How can a small protein cover greasy side chains while satisfying the charges and backbone groups beside them? That is the problem posed by this site on the ribosome biogenesis protein BRX1 homolog, where a 73-residue minibinder meets helices, strands and loops. The structures here are models, so every effect on binding is a prediction too.

Target sequence: MAKKRSIKEVETNGVQPKKKKTKKGKWTNKQRVLVFCSRGISHRARHLMLDIQTLLPHSKSETKLDRKDKLFIVNEVCEMKNCNKCVFFEMRKGQDLYMWFSCTPHGPSAKFLVENVHTMDELKLTGNSLKGSRPILSFDQHFDKTPQHSLLKEMFIQIFSTPCYHPKSKPFVDHVFSFSVEDNRIWFRNFQIVEEDGSLLEIGPRFVLNLIRVFEGSFGGATLYENPHYRSPNEYRRMIRKQAAQRYRARVESKQALEDRREANQDIPRDIYDVDDVFHTITQSDIDIAKARGGGGAK

Starting binder: RRDDDDEDDEEEFEELLEEFEEENGEEGEEFRRYYRRNRKQFRRFARIWRRNGIGSLRMLFLIFLLKFRNYRQ

The predicted pose of the binder on its target:
Amino acid sequence: MAKKRSIKEVETNGVQPKKKKTKKGKWTNKQRVLVFCSRGISHRARHLMLDIQTLLPHSKSETKLDRKDKLFIVNEVCEMKNCNKCVFFEMRKGQDLYMWFSCTPHGPSAKFLVENVHTMDELKLTGNSLKGSRPILSFDQHFDKTPQHSLLKEMFIQIFSTPCYHPKSKPFVDHVFSFSVEDNRIWFRNFQIVEEDGSLLEIGPRFVLNLIRVFEGSFGGATLYENPHYRSPNEYRRMIRKQAAQRYRARVESKQALEDRREANQDIPRDIYDVDDVFHTITQSDIDIAKARGGGGAK
Amino acid sequence: RRDDDDEDDEEEFEELLEEFEEENGEEGEEFRRYYRRNRKQFRRFARIWRRNGIGSLRMLFLIFLLKFRNYRQ
Repeated sequence: MAKKRSIKEVETNGVQPKKKKTKKGKWTNKQRVLVFCSRGISHRARHLMLDIQTLLPHSKSETKLDRKDKLFIVNEVCEMKNCNKCVFFEMRKGQDLYMWFSCTPHGPSAKFLVENVHTMDELKLTGNSLKGSRPILSFDQHFDKTPQHSLLKEMFIQIFSTPCYHPKSKPFVDHVFSFSVEDNRIWFRNFQIVEEDGSLLEIGPRFVLNLIRVFEGSFGGATLYENPHYRSPNEYRRMIRKQAAQRYRARVESKQALEDRREANQDIPRDIYDVDDVFHTITQSDIDIAKARGGGGAK
Repeated sequence: RRDDDDEDDEEEFEELLEEFEEENGEEGEEFRRYYRRNRKQFRRFARIWRRNGIGSLRMLFLIFLLKFRNYRQ
């Protein structure tokens, strides 16, 4: 029956707040995101960054980082800007684009190679005619299948979710940020929701994230996960050179075989077979490429 | 209140841990032992994250799970 535990204060503490776990909701969705880059990113990479800044009206920007070899300094920049999340772009060799997503300053963070970038401008769709500021985040089921994908899902939710109270949001216009896992990569797409029928119109940007590593800290620290399917741009370029050398070697061997037949005094009309074999197998493809690049495209 | 927040964090983590154990048997039992050996570190991180509005308890659980799996290797 009654117990001195009227201090249960059950009534005071428990009832009206009946959701003690709501106090734990201080693991808050009020995220302050810094989006910026190091010096030396390409024009296209900068356009992608600007597209992302546009998609995240809750984000802040900052001047380019002078030296990217000390990424830990990004944590200090985030602190000065009062940001607890960061999206950071850097390039290597003038062509390899990397993105970092981080919970600053204590981690975790993840580094990605960025592939297949298509900015909103390049997609030439209805573009930026629609600027809803409250996205719906869609993740495919693969994000729930491994702890590393689940961790990334949580990070993306915290970074890409716009607070519902933002005064510039339009209630009629929503976007869907679609994250899907295909070919061991994360594909990002952005869709406008057509309010009348609920159909989706892709408006961009579009890009692919190839996970390199997940770190315990922010922009560093112990490795929590290393992607076994990651292949570096250097490795890819080495593979291309190896294939080209193999094709060159095959051509040299073919030419030598032809000269050996000619030295054996067997003269066969070459133009009948060489032209038909070469052009017949790839001629339409070569003509289309030549029109797009050299034959037709040159001023 | 600090002690209340720590207890709430541990209760929520315990729920996640129980779910993991139900699905993963012996790995779940080993992970529970790992968590208990590192409970001070968990509490420290949970307080820092809560105070600074960083992460979530689910994120912390996933980080510890990844650390545990690396430790087993």

Replacements are always in the binder, and the residues they contact belong to the target.

Problem: Binder loop residue I54 rests against N84, and K67 in the third helix forms a salt bridge with E216. Do I54Q and K67D together reduce binding?

Solution: Yes, predicted binding falls, and no reliable pose emerges. Aspartate may be repelled by E216, though I54Q could also contribute.

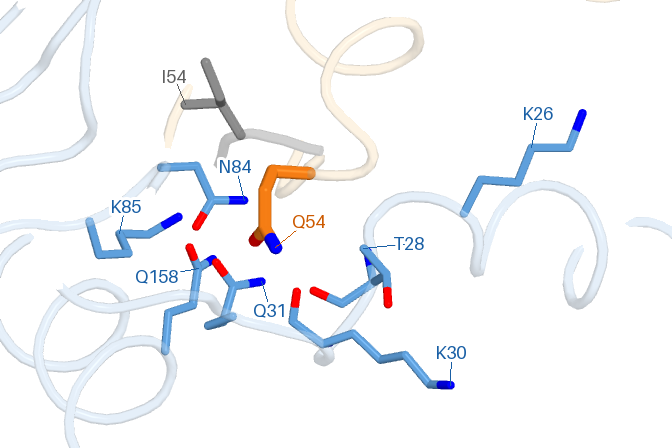
I54Q overlaid on the earlier pose near N84 and K85, with the old side chain gray, the new one orange and target residues blue. Throughout, dashed lines are the polar contacts of just the one model drawn; a bond that most other predictions lack is treated as absent in the text.

Problem: In the third helix, L57 touches the target's W27, and L66 touches P147 and L224. Do L57K and L66F strengthen the binder's hold?

Solution: No, modelled binding gets weaker, with no dependable placement. Lysine brings charge to a hydrophobic contact, and phenylalanine may crowd its neighbours.

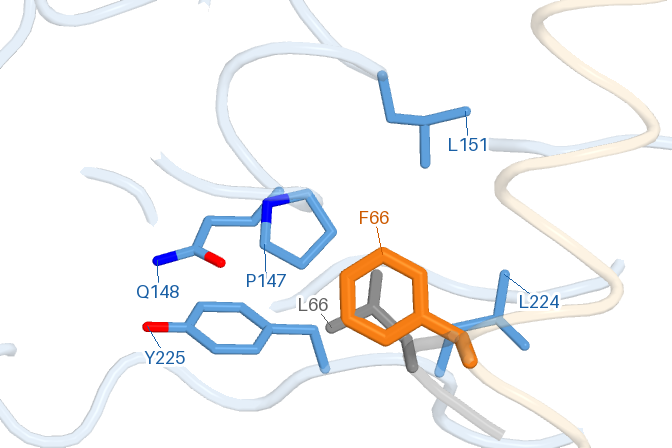
L66F beside the target's P147, L151 and L224.

Problem: I63, also in the third helix, sits against P108, L151 and L224, near L66. Would I63L with L66F bind any differently from the best design so far?

Solution: Yes, much more weakly, by prediction. The pose is uncertain, but both replacements remain hydrophobic, suggesting a problem of shape.

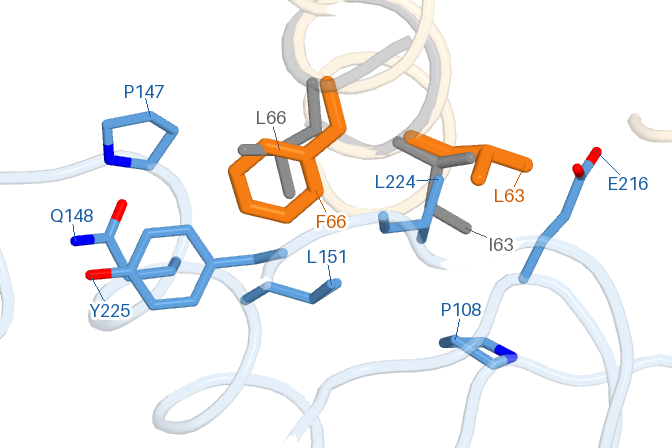
I63L and L66F overlaid on the earlier pose near P108, P147 and L224.

Problem: D8 in the first helix touches the target's K24, while M59 in the third meets P108, L151 and E154. Claim: D8Y with M59I makes a better binder. Agree or disagree?

Solution: Disagree; it is predicted to bind worse and has no convincing pose. Branched isoleucine may lack methionine's flexible reach, and tyrosine removes a charge complementary to K24.

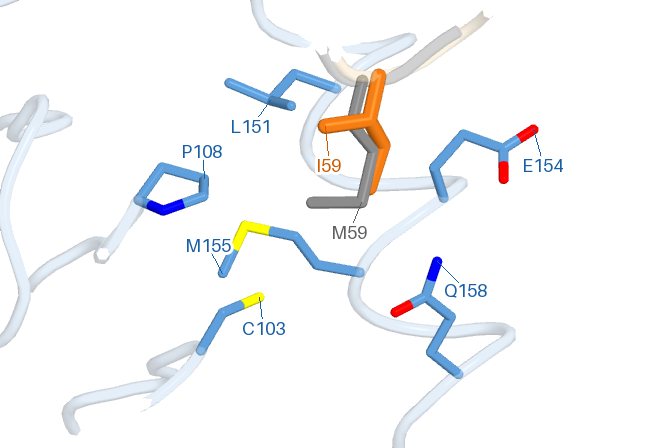
M59I among the target's P108, L151, E154 and M155.

Problem: N52 in the second helix grazes the target's R32, N84 and H106, and K67 contacts E216 and L224. Does N52S with K67I strengthen, weaken or preserve binding?

Solution: It weakens it, by this estimate, leaving the placement unresolved. Both K67 mutants give up the positive charge beside E216, a plausible shared cause, although each carries another replacement.

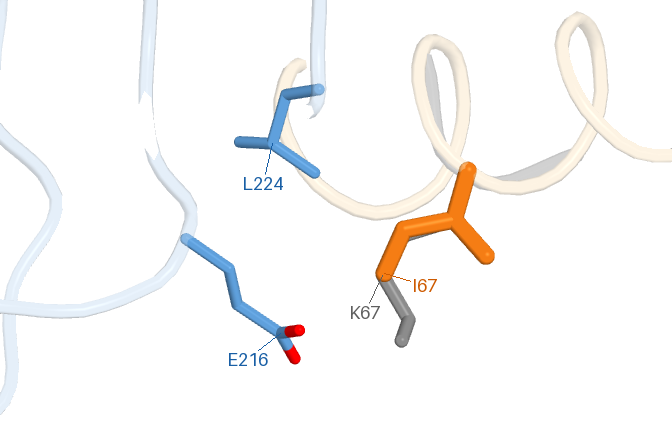
K67I next to the target's E216 and L224.

Problem: I54 lies against N84, and L57 against the target's W27. Does the I54T, L57F mutant bind more tightly than the best design so far?

Solution: Yes, far more tightly in the model, and both replacements are kept. T54 retains N84 and adds a backbone hydrogen bond to K85, while L66 gains Q148. F57 makes no consistent contact here. Smaller, polar threonine may let the loop settle closer, but the two effects cannot be separated.

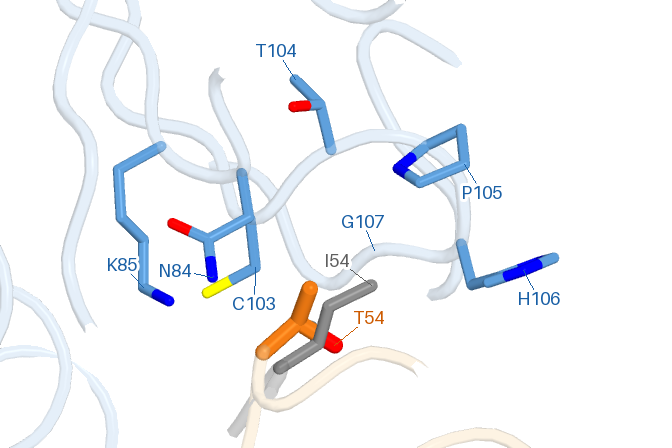
I54T near the target's N84, K85 and C103.

Problem: I63 contacts P108, L151 and L224, whereas F68 on the same helix has no lasting target contact. Do I63F and F68I reduce binding?

Solution: Yes, predicted binding drops sharply. Without a trustworthy pose, contacts cannot explain why. The ring at 63 may fit poorly in this context, or F68 may support the binder's own fold.

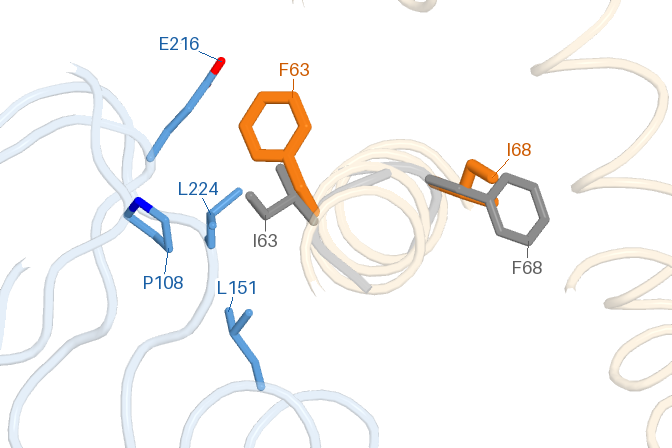
I63F and F68I overlaid on the earlier pose, with the target's P108, L151, E216 and L224.

Problem: G55 in the binder's loop brushes Q158, and L65 in the third helix leans on P147. Do G55D and L65R strengthen the hold?

Solution: No, computed binding is much weaker, with no settled pose. The loop may need glycine's backbone freedom, and charged arginine may be a poor partner for proline's nonpolar ring.

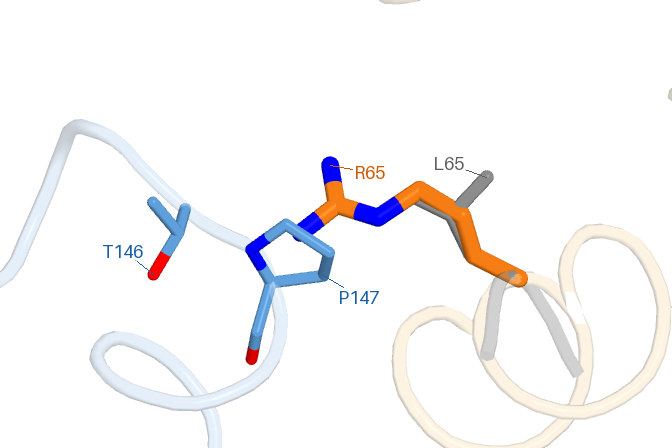
L65R overlaid on the earlier pose beside T146 and P147.

Problem: I48 in the second helix meets H106, and L66 now spans P147, Q148 and L224. Would I48Q with L66V change binding?

Solution: Yes, the mutant is expected to bind far more weakly. Q48 still meets H106, but V66 loses Q148 and the binder shifts. M59 leaves L151, L62 leaves P147, and N70 loses its hydrogen bond to T223. Valine may be too short, or glutamine too polar, to hold the arrangement.

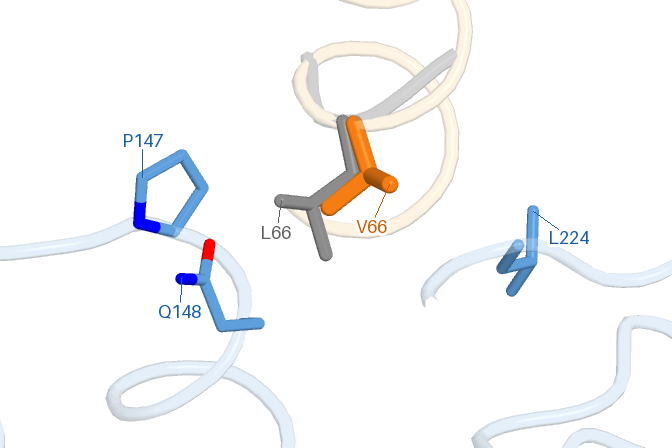
L66V near P147, Q148 and L224, with the old binder overlaid on the new pose.

Problem: F45 in the second helix only skims E216, and I63 still meets P108, L151 and L224. Claim: F45Y with I63F beats the best design so far. Agree or disagree?

Solution: Agree, predicted binding improves, and both are carried forward. F63 keeps P108 and L224 and exchanges L151 for E216, while Y45 remains a glancing contact. N52 gains hydrogen bonds to N84 and T104, and G53 to the target's Q31, suggesting a better-seated loop. Phenylalanine can thus fit at 63, so its earlier setback probably reflects F68I or the different context.

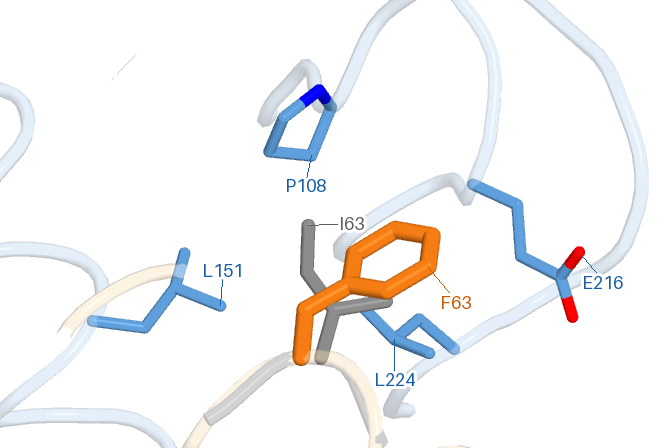
I63F among the target's P108, L151, E216 and L224.

Problem: G55 lightly touches Q158, and L66 nestles among P147, Q148, L224 and Y225. What is your estimate for G55A with L66F: stronger, weaker or preserved binding?

Solution: Much weaker, by this estimate, and no credible pose results. Every mutant with L66F has lost ground, hinting that the ring is too bulky. Losing glycine could also strain the loop.

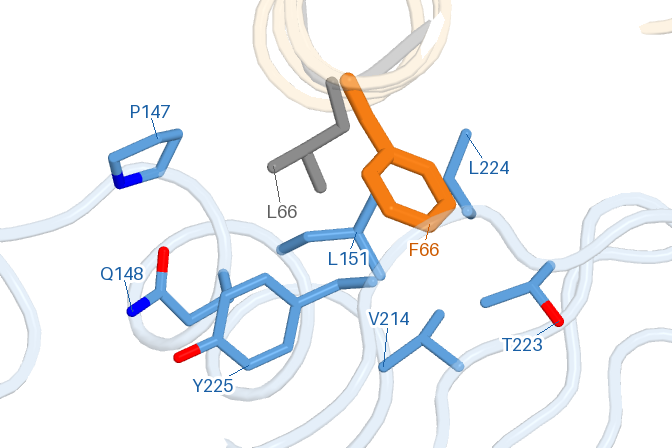
L66F overlaid on the earlier pose near P147, L224 and Y225.

Problem: I48 touches H106, while N70 in the third helix hydrogen-bonds to the backbone of T223 and L224. Does the I48L, N70A mutant bind more tightly?

Solution: Yes, modelled binding is tighter, and both replacements stay. L48 keeps H106, and A70 trades the hydrogen bonds for packing against L224. Y45 now hydrogen-bonds to E216, and the binder's W49 and R50 gain contact with the target's W27. Leucine and alanine both favor helices, which may steady the binding face.

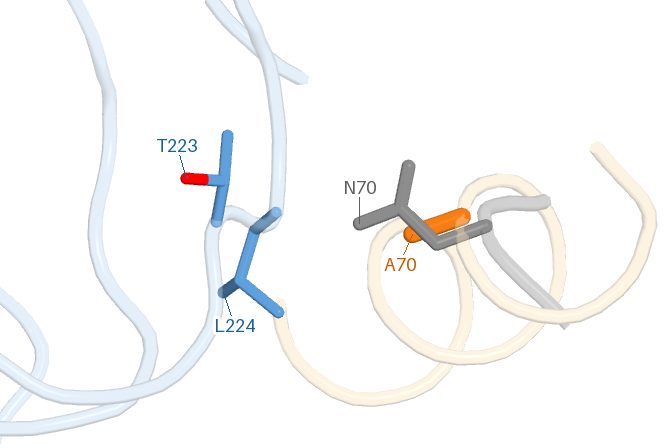
N70A beside T223 and L224, with the old binder overlaid on the new pose.

Problem: Y45 hydrogen-bonds to E216, and L60 in the third helix lies against the target's W27. Do Y45F and L60I reduce binding?

Solution: Yes, by a large predicted margin. The binder takes a different pose, with F45 against P147 and S150 and I60 lacking a stable contact. Losing the hydroxyl that pairs with E216 may be responsible, as may isoleucine's altered shape.

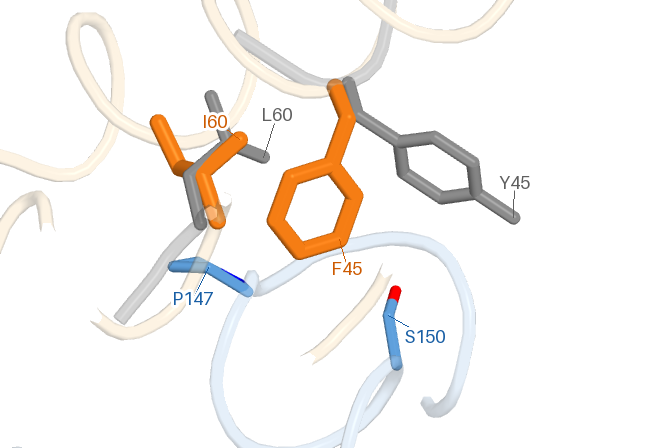
Y45F and L60I, with the target's P147 and S150 and the old binder overlaid on the new pose.

Problem: L48 rests on H106, and R58 in the third helix grazes the target's Q16, S150 and E154. Do L48I and R58P strengthen the hold?

Solution: No, predicted binding is far weaker. The pose shifts, I48 merely brushes D144 and K145, and P58 has no persistent contact. N52 loses H106, T54 loses C103, and M59 loses L151. Since earlier designs accommodate isoleucine at 48, helix-distorting proline is the likelier cause.

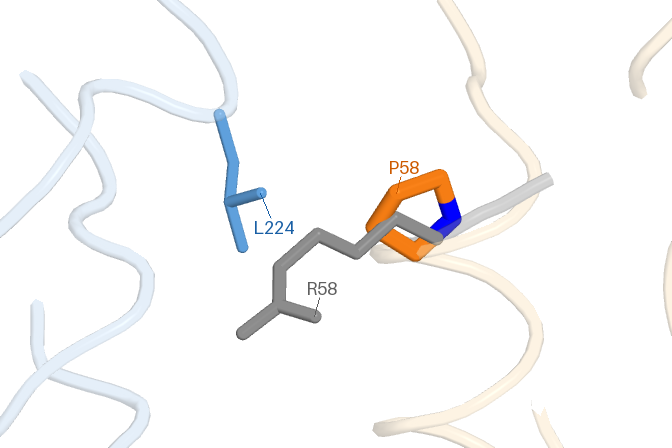
R58P with the target's L224, the old binder overlaid on the new pose.

The best design overall carries F45Y, I48L, I54T, L57F, I63F and N70A. Its interface is confidently modelled, and it is predicted to bind far better than the start.

Final binder: RRDDDDEDDEEEFEELLEEFEEENGEEGEEFRRYYRRNRKQFRRYARLWRRNGTGSFRMLFLFFLLKFRAYRQ

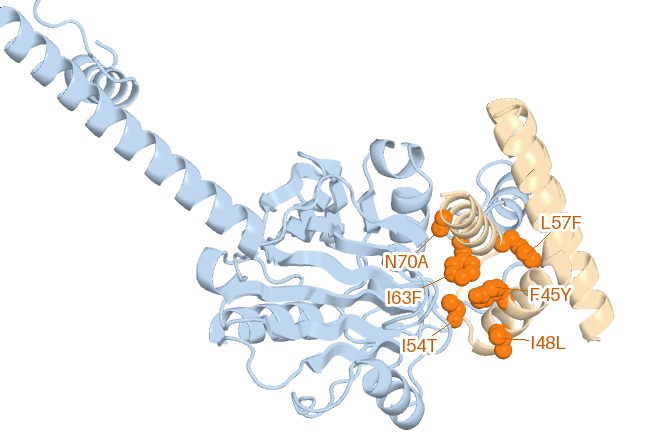
The final complex, with the target pale blue, the binder pale orange and changed side chains as orange spheres.

The predictions favor a hydrophobic third helix, with M59, L62, F63, L65, L66 and A70 covering the target's P108, P147, L151 and L224. They favor a positive K67 and a hydroxyl-bearing Y45 beside E216, and leucine at 48 against H106. The binder's W49, R50, F57 and L60 gather around the target's W27, while N52, G53 and a small, polar T54 supply hydrogen bonds involving the backbone.

Replacements come in pairs, so individual preferences remain inferences. With that caution, the models argue against resizing L66, losing the charge at 67 or the glycine at 55, putting isoleucine at 59 or arginine at 65, and introducing proline into the third helix.